Walking a nanobody across the surface of a Dabb family protein

The starting design is a nanobody of 117 residues, and it sits against one face of its target, a Dabb family protein from Bacteroidota (the chain shown may be one domain of it). Structures and binding effects alike are inferred by computation here; none has been observed in an experiment. Residues are numbered sequentially along each chain, not by an antibody scheme.

Target, Dabb family protein: MPSEQLPATKKSTDMKEPFVHAVYFWLKEPENLEARKKFEASIKAFIQQSAYVRSSHIGTPAPTSRPVIDSSYSYSLVVTFDSKEDQDKYQEEPVHLKFIEECKELWEKVVVYDSIVLGNEK

Starting nanobody: QVQLQESGGGLVQAGGSLRLSCKASGIDSSDSIMTWYRQAPGKERELVALILYGGPQFTVDSVKGRFTISRDNVQNTVYLEMNNLKPEDTAVYYCNAFTFQTFNSYWGQGTQVTVSS

Here is the predicted structure of the unmutated complex.
């Protein structure tokens, strides 16, 4: 029987997936329109075709400015997985390989933050 | 300076096996994306297999189950073990290293693999 919320409940704001893979890309030539078109086409195709990605967000720096905000990157990718094992499989996918092959020469820097929901550190 | 030295190519009969080696110097192969490419006469260079930093590895469908990429961190060497070779595997095989320290690619000189029917 599905769990029902109590009266005066609030909705959970937690992500459903326990594993988050967040990636920030700096392009060597961030104002080069051809480089940006190539990166955008490649990353969109990759994420659309992945068998393991559950949720995704592909973006650029938002128009926010505070001392703690690092908006120096060119693109962000946030994807979620059901498990670390699925993230490992995602890394090995032919579409992921194609994305790397098409884009690696465009990158100046890449930073990755992998995280697991609190209380589920397997 | 970064150098990649390929070896292990040669002539082999169809169904045979070869192991290619790519010895790296001037970089740490375990901090790089190491890739084998091949180029047959009259064709474009194509990806064969790669091993990512941290261990994940891939091979393309045309060689899946026959070729295996591996890394020996002590020897700073990447291998391509090729089994059940076919005439269509005939090509020059190139090793490539892409390092996240410089975001540059480095190439070996290539080693010829010839598979006779």
């Amino acid at each position: 029987m599905p769990s029902e919320q109590l009266p005066a409940t609030k909705k959970s704001t937690d992500m459903k997936e326990p594993f988050v893979h967040a990636v920030y890309f700096w392009l060597k030539e961030p104002e080069n329109l051809e480089a940006r078109k190539k990166f955008e086409a490649s990353i969109k195709a990759f994420i659309q075709q992945s068998a393991y990605v559950r949720s995704s967000h592909i973006g650029t720096p938002a128009p926010t400015s505070r001392p703690v905000i690092d908006s120096s990157y060119s693109y962000s990718l946030v994807v979620t997985f059901d498990s670390k094992e699925d993230q490992d499989k995602y890394q090995e996918e032919p579409v992921h390989l194609k994305f790397i092959e098409e884009c690696k020469e465009l990158w100046e820097k890449v930073v990755v933050y992998d995280s697991i929901v609190l209380g589920n550190e397997k | 300076q970064v150098q990649l030295q390929e070896s292990g190519g040669g002539l082999v009969q169809a169904g045979g096996s070869l192991r290619l080696s790519c010895k790296a110097s001037g970089i740490d192969s375990s901090d790089s994306i190491m890739t084998w490419y091949r180029q047959a006469p009259g064709k474009e260079r194509e990806l064969v297999a790669l091993i990512l930093y941290g261990g994940p590895q891939f091979t393309v469908d045309s060689v899946k189950g026959r070729f295996t990429i591996s890394r020996d961190n002590v020897q700073n060497t990447v291998y391509l073990e090729m089994n059940n070779l076919k005439p269509e595997d005939t090509a020059v095989y190139y090793c490539n290293a892409f390092t996240f320290q410089t975001f540059n690619s480095y190439w070996g000189q290539g080693t010829q693999v010839t598979v006779s029917s």

The surface it covers is mixed. Target helices offer the greasy L97 beside polar and charged residues: Q91, E92, E101, K104 and E105. Next to them lie W107, in a loop, and the strand residues E108, K109 and V110. On the binder, framework Y37 hydrogen-bonds to E101 and K104, and framework L47 packs against L97 and E101. From CDR2, L50 rests on L97, and P56 on Q91 and E92. CDR3 supplies three aromatics: F98 against K104, F100 against W107 and V110, and F103 against W107, E108, K109 and V110. The backbone of F103 also hydrogen-bonds to K28, and S105 hydrogen-bonds to E105. This design is the first reference; each mutant below is built on the reference of the moment and compared with it.

1. The first mutant carries three substitutions, T35->L in CDR1 and F103->Y and S105->K in CDR3. T35 only grazes target E101 and K104, while F103 and S105 make the contacts just described. The mutant is predicted to bind worse, so the reference stays. Its modelled pose is too uncertain to read new contacts from. A lysine facing E105 looks reasonable on charge alone, so charge does not explain the result, and the three substitutions cannot be separated.

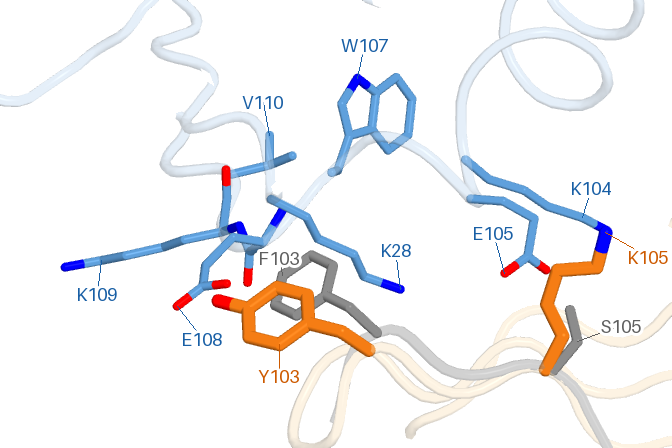
F103->Y and S105->K modelled on the earlier pose, with the old side chains gray, the new ones orange and target residues K28, K104, E105, W107, E108, K109 and V110 blue. Throughout, dashed lines are the polar contacts of just the one model drawn; a bond that most other predictions lack is treated as absent in the text.

2. Next, three phenylalanines become tyrosines: F58->Y in CDR2, and F98->Y and F100->Y in CDR3. F58 makes only slight contact with target E92, F98 packs on K104, and F100 lies against W107 and V110. Together the substitutions are predicted to impair binding, and the reference is kept. No reliable pose shows where the tyrosines go. Each adds a polar hydroxyl to a greasy ring, which may be costly where the ring is packed, though which position matters is unknown.

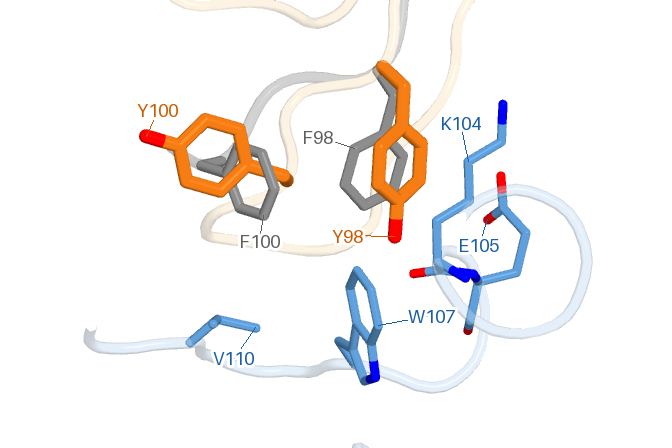
F98->Y and F100->Y modelled on the earlier pose, near target residues K104, E105, W107 and V110.

3. A single substitution follows, F103->I in CDR3. The old ring packs on target W107, E108, K109 and V110, and the residue's backbone bonds to K28. Predicted affinity falls, and the reference is unchanged. The mutant's contacts cannot be assigned with confidence. Isoleucine is still greasy but has no aromatic ring, so the likely loss is the broad, flat surface that phenylalanine lays against this patch.

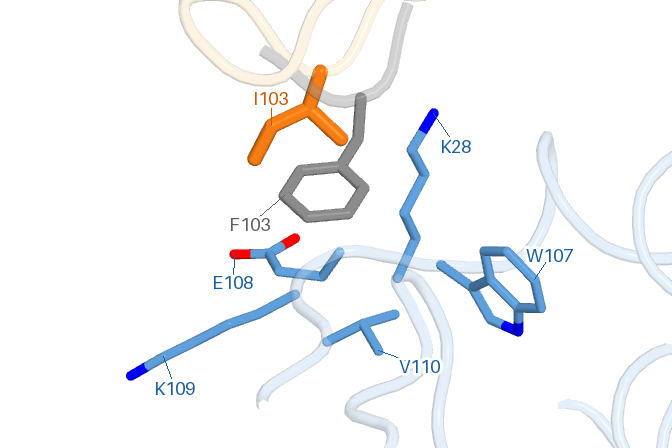
F103->I modelled on the earlier pose, with target residues K28, W107, E108, K109 and V110.

4. Three CDR2 substitutions come together here: L50->E, L52->M and F58->I. L50 packs on target L97, L52 lightly touches Q91, H96 and I100, and F58 lightly touches E92. The predicted effect is negative, and the reference remains in place. The model does not settle on a dependable arrangement for the new side chains. L50->E puts a negative charge where a greasy side chain met a leucine, a plausible contributor, but the other two substitutions may share the blame.

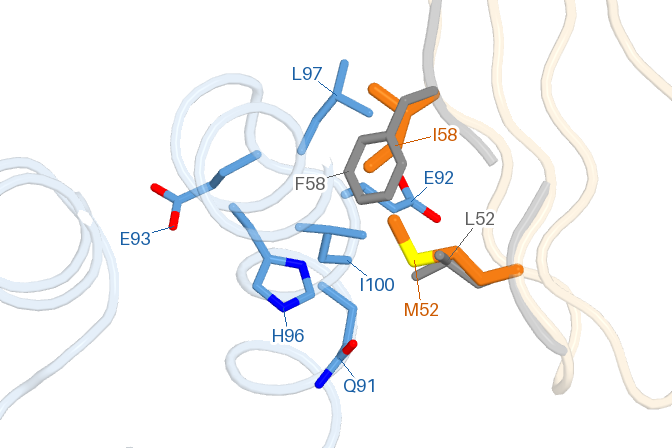
L52->M and F58->I modelled on the earlier pose, beside target residues Q91, E92, E93, H96, L97 and I100.

5. This mutant tests position 58 alone, with F58->D. In the reference, F58 has only a slight contact with target E92. The substitution is predicted to be deleterious, and the reference carries on. Its new contacts are unclear, but aspartate brings a negative charge close to the like-charged E92, so repulsion is a reasonable inference.

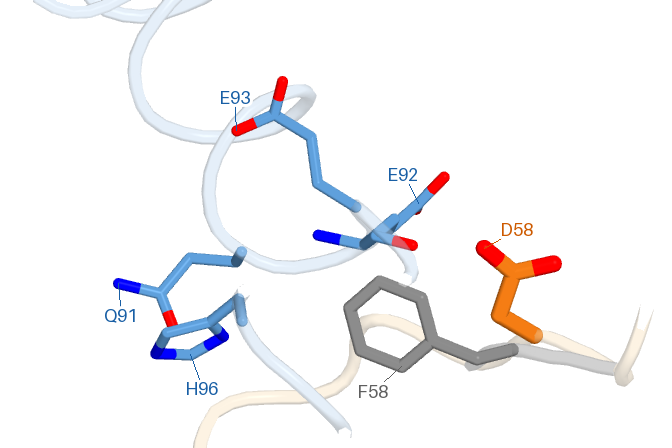
F58->D modelled on the earlier pose, near target residues Q91, E92, E93 and H96.

6. In CDR2, G54->Y replaces a residue that has no side chain beyond a hydrogen and no steady contact with the target. The mutant is predicted to bind better, and it becomes the new reference. Y54 now packs on target Q91 and hydrogen-bonds to both its side chain and its backbone. The gain probably comes from a large side chain, both aromatic and polar, filling a place where glycine offered nothing.

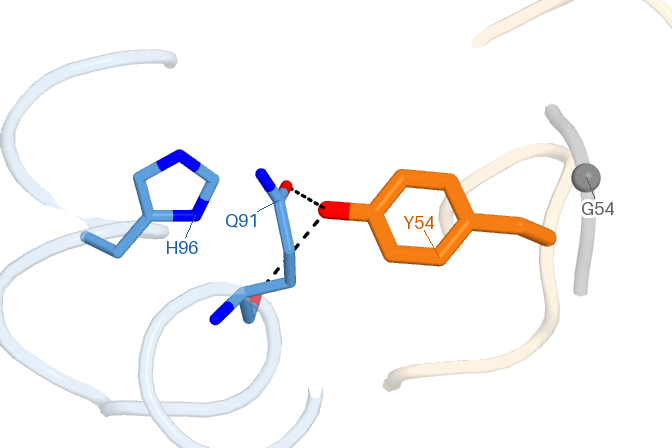
G54->Y beside target residues Q91 and H96.

7. Built on the Y54 reference, the next mutant combines S29->V in CDR1, L52->N in CDR2 and F103->I in CDR3. S29 has no steady target contact, L52 now packs on L97, and F103 keeps its packing on W107, E108, K109 and V110 and its backbone bond to K28. Predicted affinity falls sharply, and the Y54 reference stays. The mutant's pose is not dependable. Losing the ring at 103 may well contribute, but this mutant alone cannot say how much S29->V or L52->N adds.

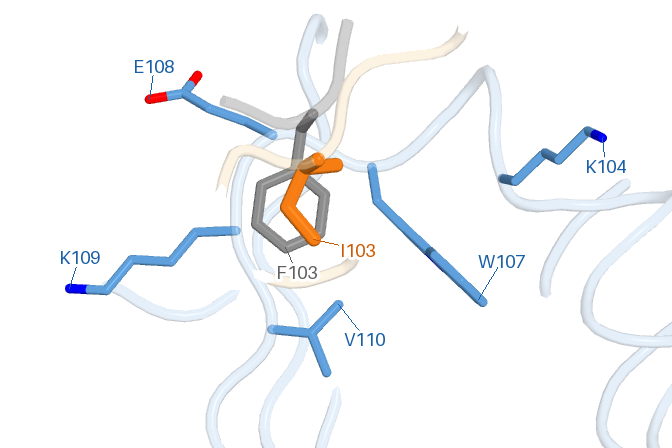
F103->I in the triple mutant, near target residues K104, W107, E108, K109 and V110.

8. F103->I now appears by itself on the Y54 reference, where F103 has the same contacts as before. It is predicted to be strongly deleterious, and the reference does not change. Again the new contacts are uncertain. The simplest inference is the earlier one, that isoleucine cannot replace the aromatic surface; this substitution alone is enough for a large predicted loss.

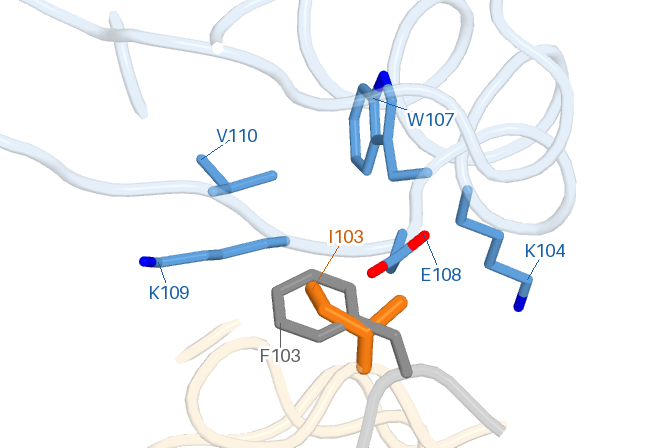
F103->I as a single substitution, near target residues K104, W107, E108, K109 and V110.

9. In CDR1, I33->F exchanges one greasy side chain for a larger, aromatic one. I33 only brushes target I100 and K104. The substitution is predicted to be neutral, so the reference is retained. F33 does pack on I100, but this added contact brings no clear predicted benefit by itself, and the contacts do not show why.

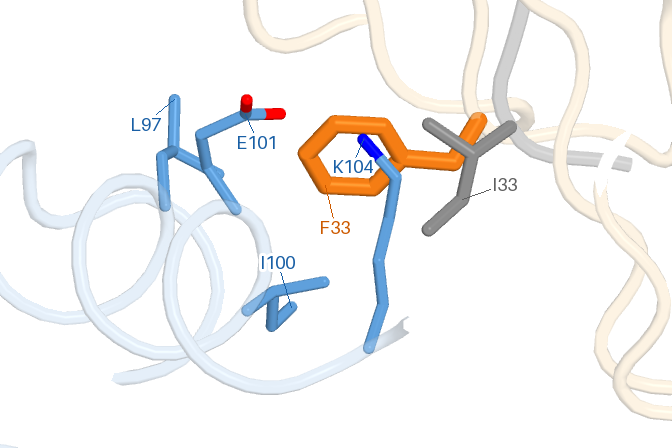
I33->F beside target residues L97, I100, E101 and K104.

10. This mutant joins Y54->N in CDR2 with F103->E and S105->Y in CDR3. Y54 packs on and hydrogen-bonds to Q91, F103 covers the patch from W107 to V110, and S105 bonds to E105. The combination is predicted to bind far worse, leaving the reference as it was. No trustworthy pose is available. F103->E swaps a greasy ring for a charged side chain beside W107 and V110, a likely source of trouble, although all three substitutions alter residues with real contacts.

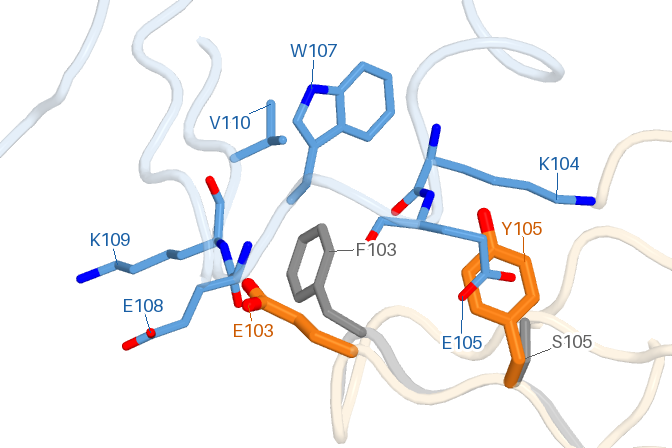
F103->E and S105->Y modelled on the earlier pose, with target residues K104, E105, W107, E108, K109 and V110.

11. The substitutions here are I33->E in CDR1 and L52->M and Y54->Q in CDR2. I33 grazes I100 and K104, L52 packs on L97, and Y54 holds Q91 by packing and hydrogen bonds. Together they are predicted to impair binding severely, and the reference is kept. The new contacts cannot be read. Glutamate at 33 would set a charge near greasy I100, while glutamine at 54 gives up the aromatic ring; either could hurt, and the mutant does not tell them apart.

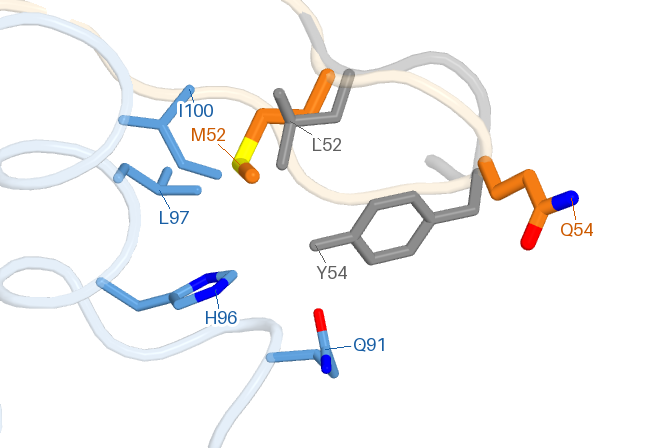
L52->M and Y54->Q modelled on the earlier pose, near target residues Q91, H96, L97 and I100.

12. Two CDR3 aromatics change at once, F100->H and F103->G. In this reference F100 packs on W107, and F103 packs on W107, E108, K109 and V110. The predicted effect is strongly negative, and the reference stands. The pose is again too unsure to interpret. Glycine removes the whole side chain at 103, so lost packing is the natural inference, with an unknown share due to histidine at 100.

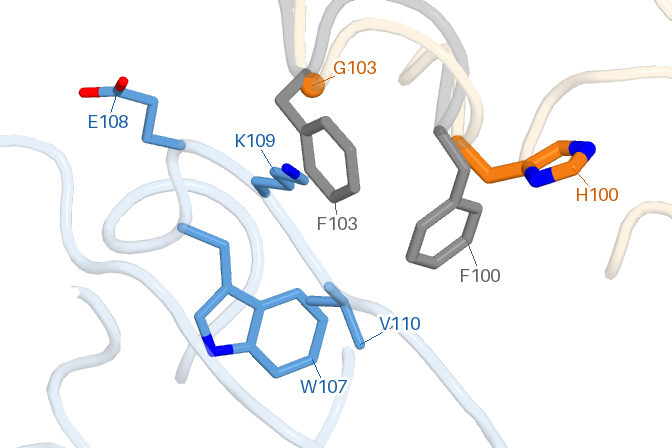
F100->H and F103->G modelled on the earlier pose, beside target residues W107, E108, K109 and V110.

13. N96->Y, also in CDR3, replaces a small polar residue that barely meets target K104. Predicted affinity drops by a large margin, and the reference is unchanged. How the tyrosine sits is not clear from the model. Its much greater bulk may not fit at this position, even though the asparagine it replaces has little contact to lose.

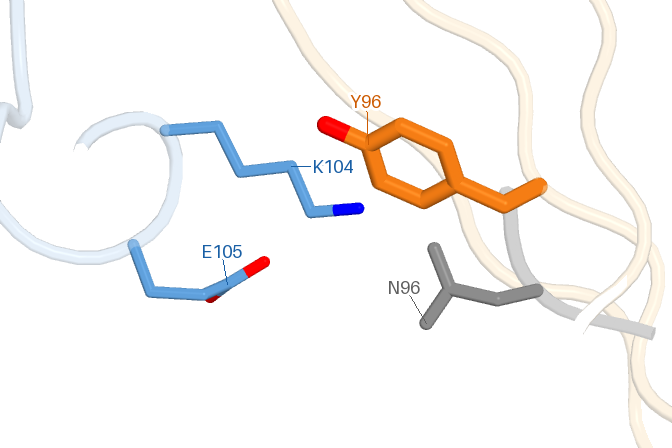
N96->Y near target residues K104 and E105.

14. Y54->H returns to CDR2 with one substitution. Y54 packs on Q91 and hydrogen-bonds to its side chain and backbone. The mutant is predicted to bind worse, so Y54 is kept in the reference. Histidine's contacts are not resolved. It is aromatic and polar too, but smaller, and may not make the same contacts with Q91.

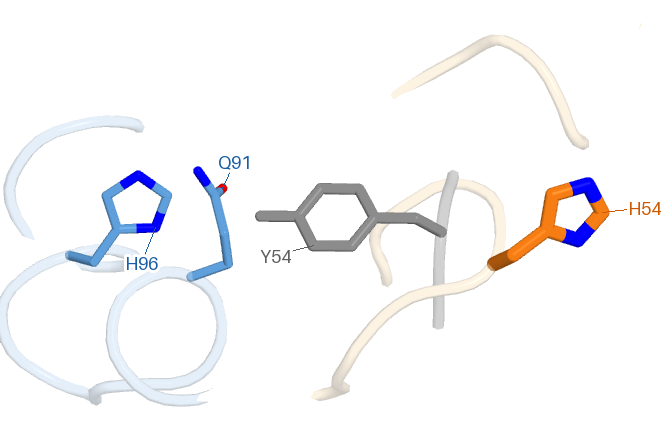
Y54->H modelled on the earlier pose, near target residues Q91 and H96.

15. Three substitutions are combined: I33->F in CDR1, L52->N in CDR2 and T99->S in CDR3. I33 grazes I100 and K104, L52 packs on L97, and T99 has no steady target contact. The trio is predicted to improve binding greatly and becomes the new reference. F33 packs on I100, E101 and K104, N52 still packs on L97, and S99 touches nothing steadily. Elsewhere, L50 gains packing on E101, F58 gains packing on P94, and N96 gains a hydrogen bond to K104, while Y37 loses its bond to K104 and Y54 its bonds to Q91. Since I33->F alone is predicted to be neutral, the gain seems to need L52->N, T99->S or the combination; the contacts do not settle which.

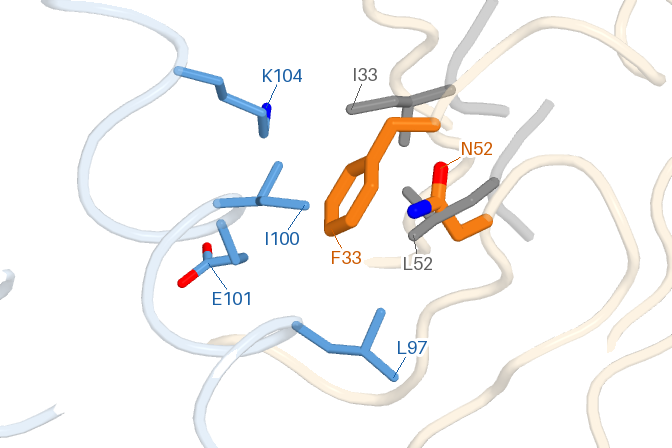
I33->F and L52->N beside target residues L97, I100, E101 and K104.

16. On this reference, CDR3 takes F100->N, F103->W and S105->P. F100 now packs on I100, F103 packs on E108, K109 and V110 with its backbone bonded to K28, and S105 bonds to E105. Predicted binding is far worse, and the reference holds. No secure pose emerges. Proline has no hydroxyl with which to replace serine's contact to E105, which may be part of the loss, but the substitutions at 100 and 103 are just as open to suspicion.

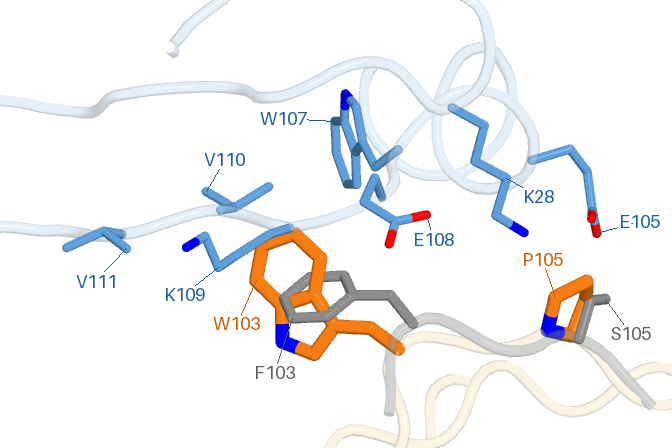
F103->W and S105->P modelled on the earlier pose, with target residues K28, E105, W107, E108, K109, V110 and V111.

17. The last mutant pairs T35->G in CDR1 with P56->A in CDR2. T35 slightly touches K104, and P56 packs on E92 and L97. The pair is predicted to be beneficial, and it is carried forward as the reference. G35 has no steady contact, while A56 keeps the packing on E92 and L97. F33 now also packs on L97, Y37 regains its bond to K104, and the side chain of N52 hydrogen-bonds to the backbone of Q91; F58 loses P94, and the backbone of F103 loses K28. Smaller side chains may let the neighbors settle differently, but the two substitutions are not separated.

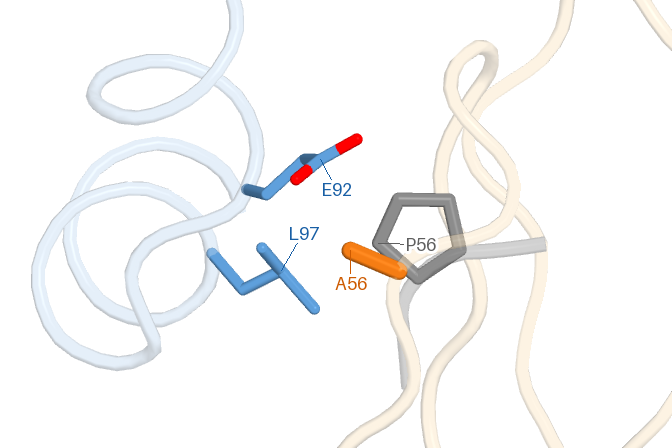
P56->A beside target residues E92 and L97.

This last mutant is the best design overall, with a predicted affinity far above that of the start. It differs by I33->F, T35->G, L52->N, G54->Y, P56->A and T99->S.

Final nanobody: QVQLQESGGGLVQAGGSLRLSCKASGIDSSDSFMGWYRQAPGKERELVALINYYGAQFTVDSVKGRFTISRDNVQNTVYLEMNNLKPEDTAVYYCNAFSFQTFNSYWGQGTQVTVSS

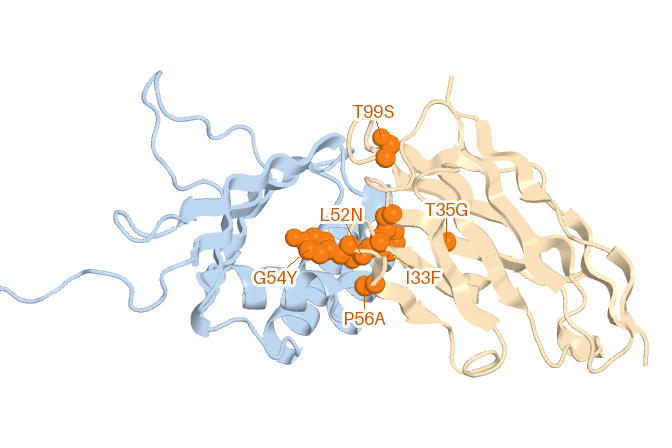
The whole final complex, with the target pale blue, the binder pale orange and the side chains that differ from the start shown as orange spheres.

What this target wants from a binder, as far as the predictions go, is greasy and aromatic packing framed by well-placed polar contacts. The clearest position is 103, where they favor phenylalanine against E108, K109 and V110: isoleucine alone is predicted to be worse on two references, and tyrosine, glutamate, glycine and tryptophan appear only in losing combinations. At 54 they favor tyrosine over glycine and histidine, each compared directly; in the final model it hydrogen-bonds to D88 and packs on D88, Q91 and E92. At 96 they favor a small polar asparagine, which ends up bonded to K104, and warn against tyrosine.

Other lessons carry more doubt. Phenylalanine at 33 packs across L97, I100, E101 and K104, yet helps only in company. Asparagine at 52 belongs to the same successful trio and finally bonds to the backbone of Q91. Glycine at 35 and alanine at 56 are favored only as a pair. Leucine at 50, phenylalanine at 98 and 100, and serine at 105 are best kept, since every mutant that changes them is predicted to be worse, though always alongside other substitutions. Near E92, the predictions advise against an acidic residue at 58. More broadly, they favor keeping charge out of the greasy contacts and testing paired substitutions singly before crediting either one.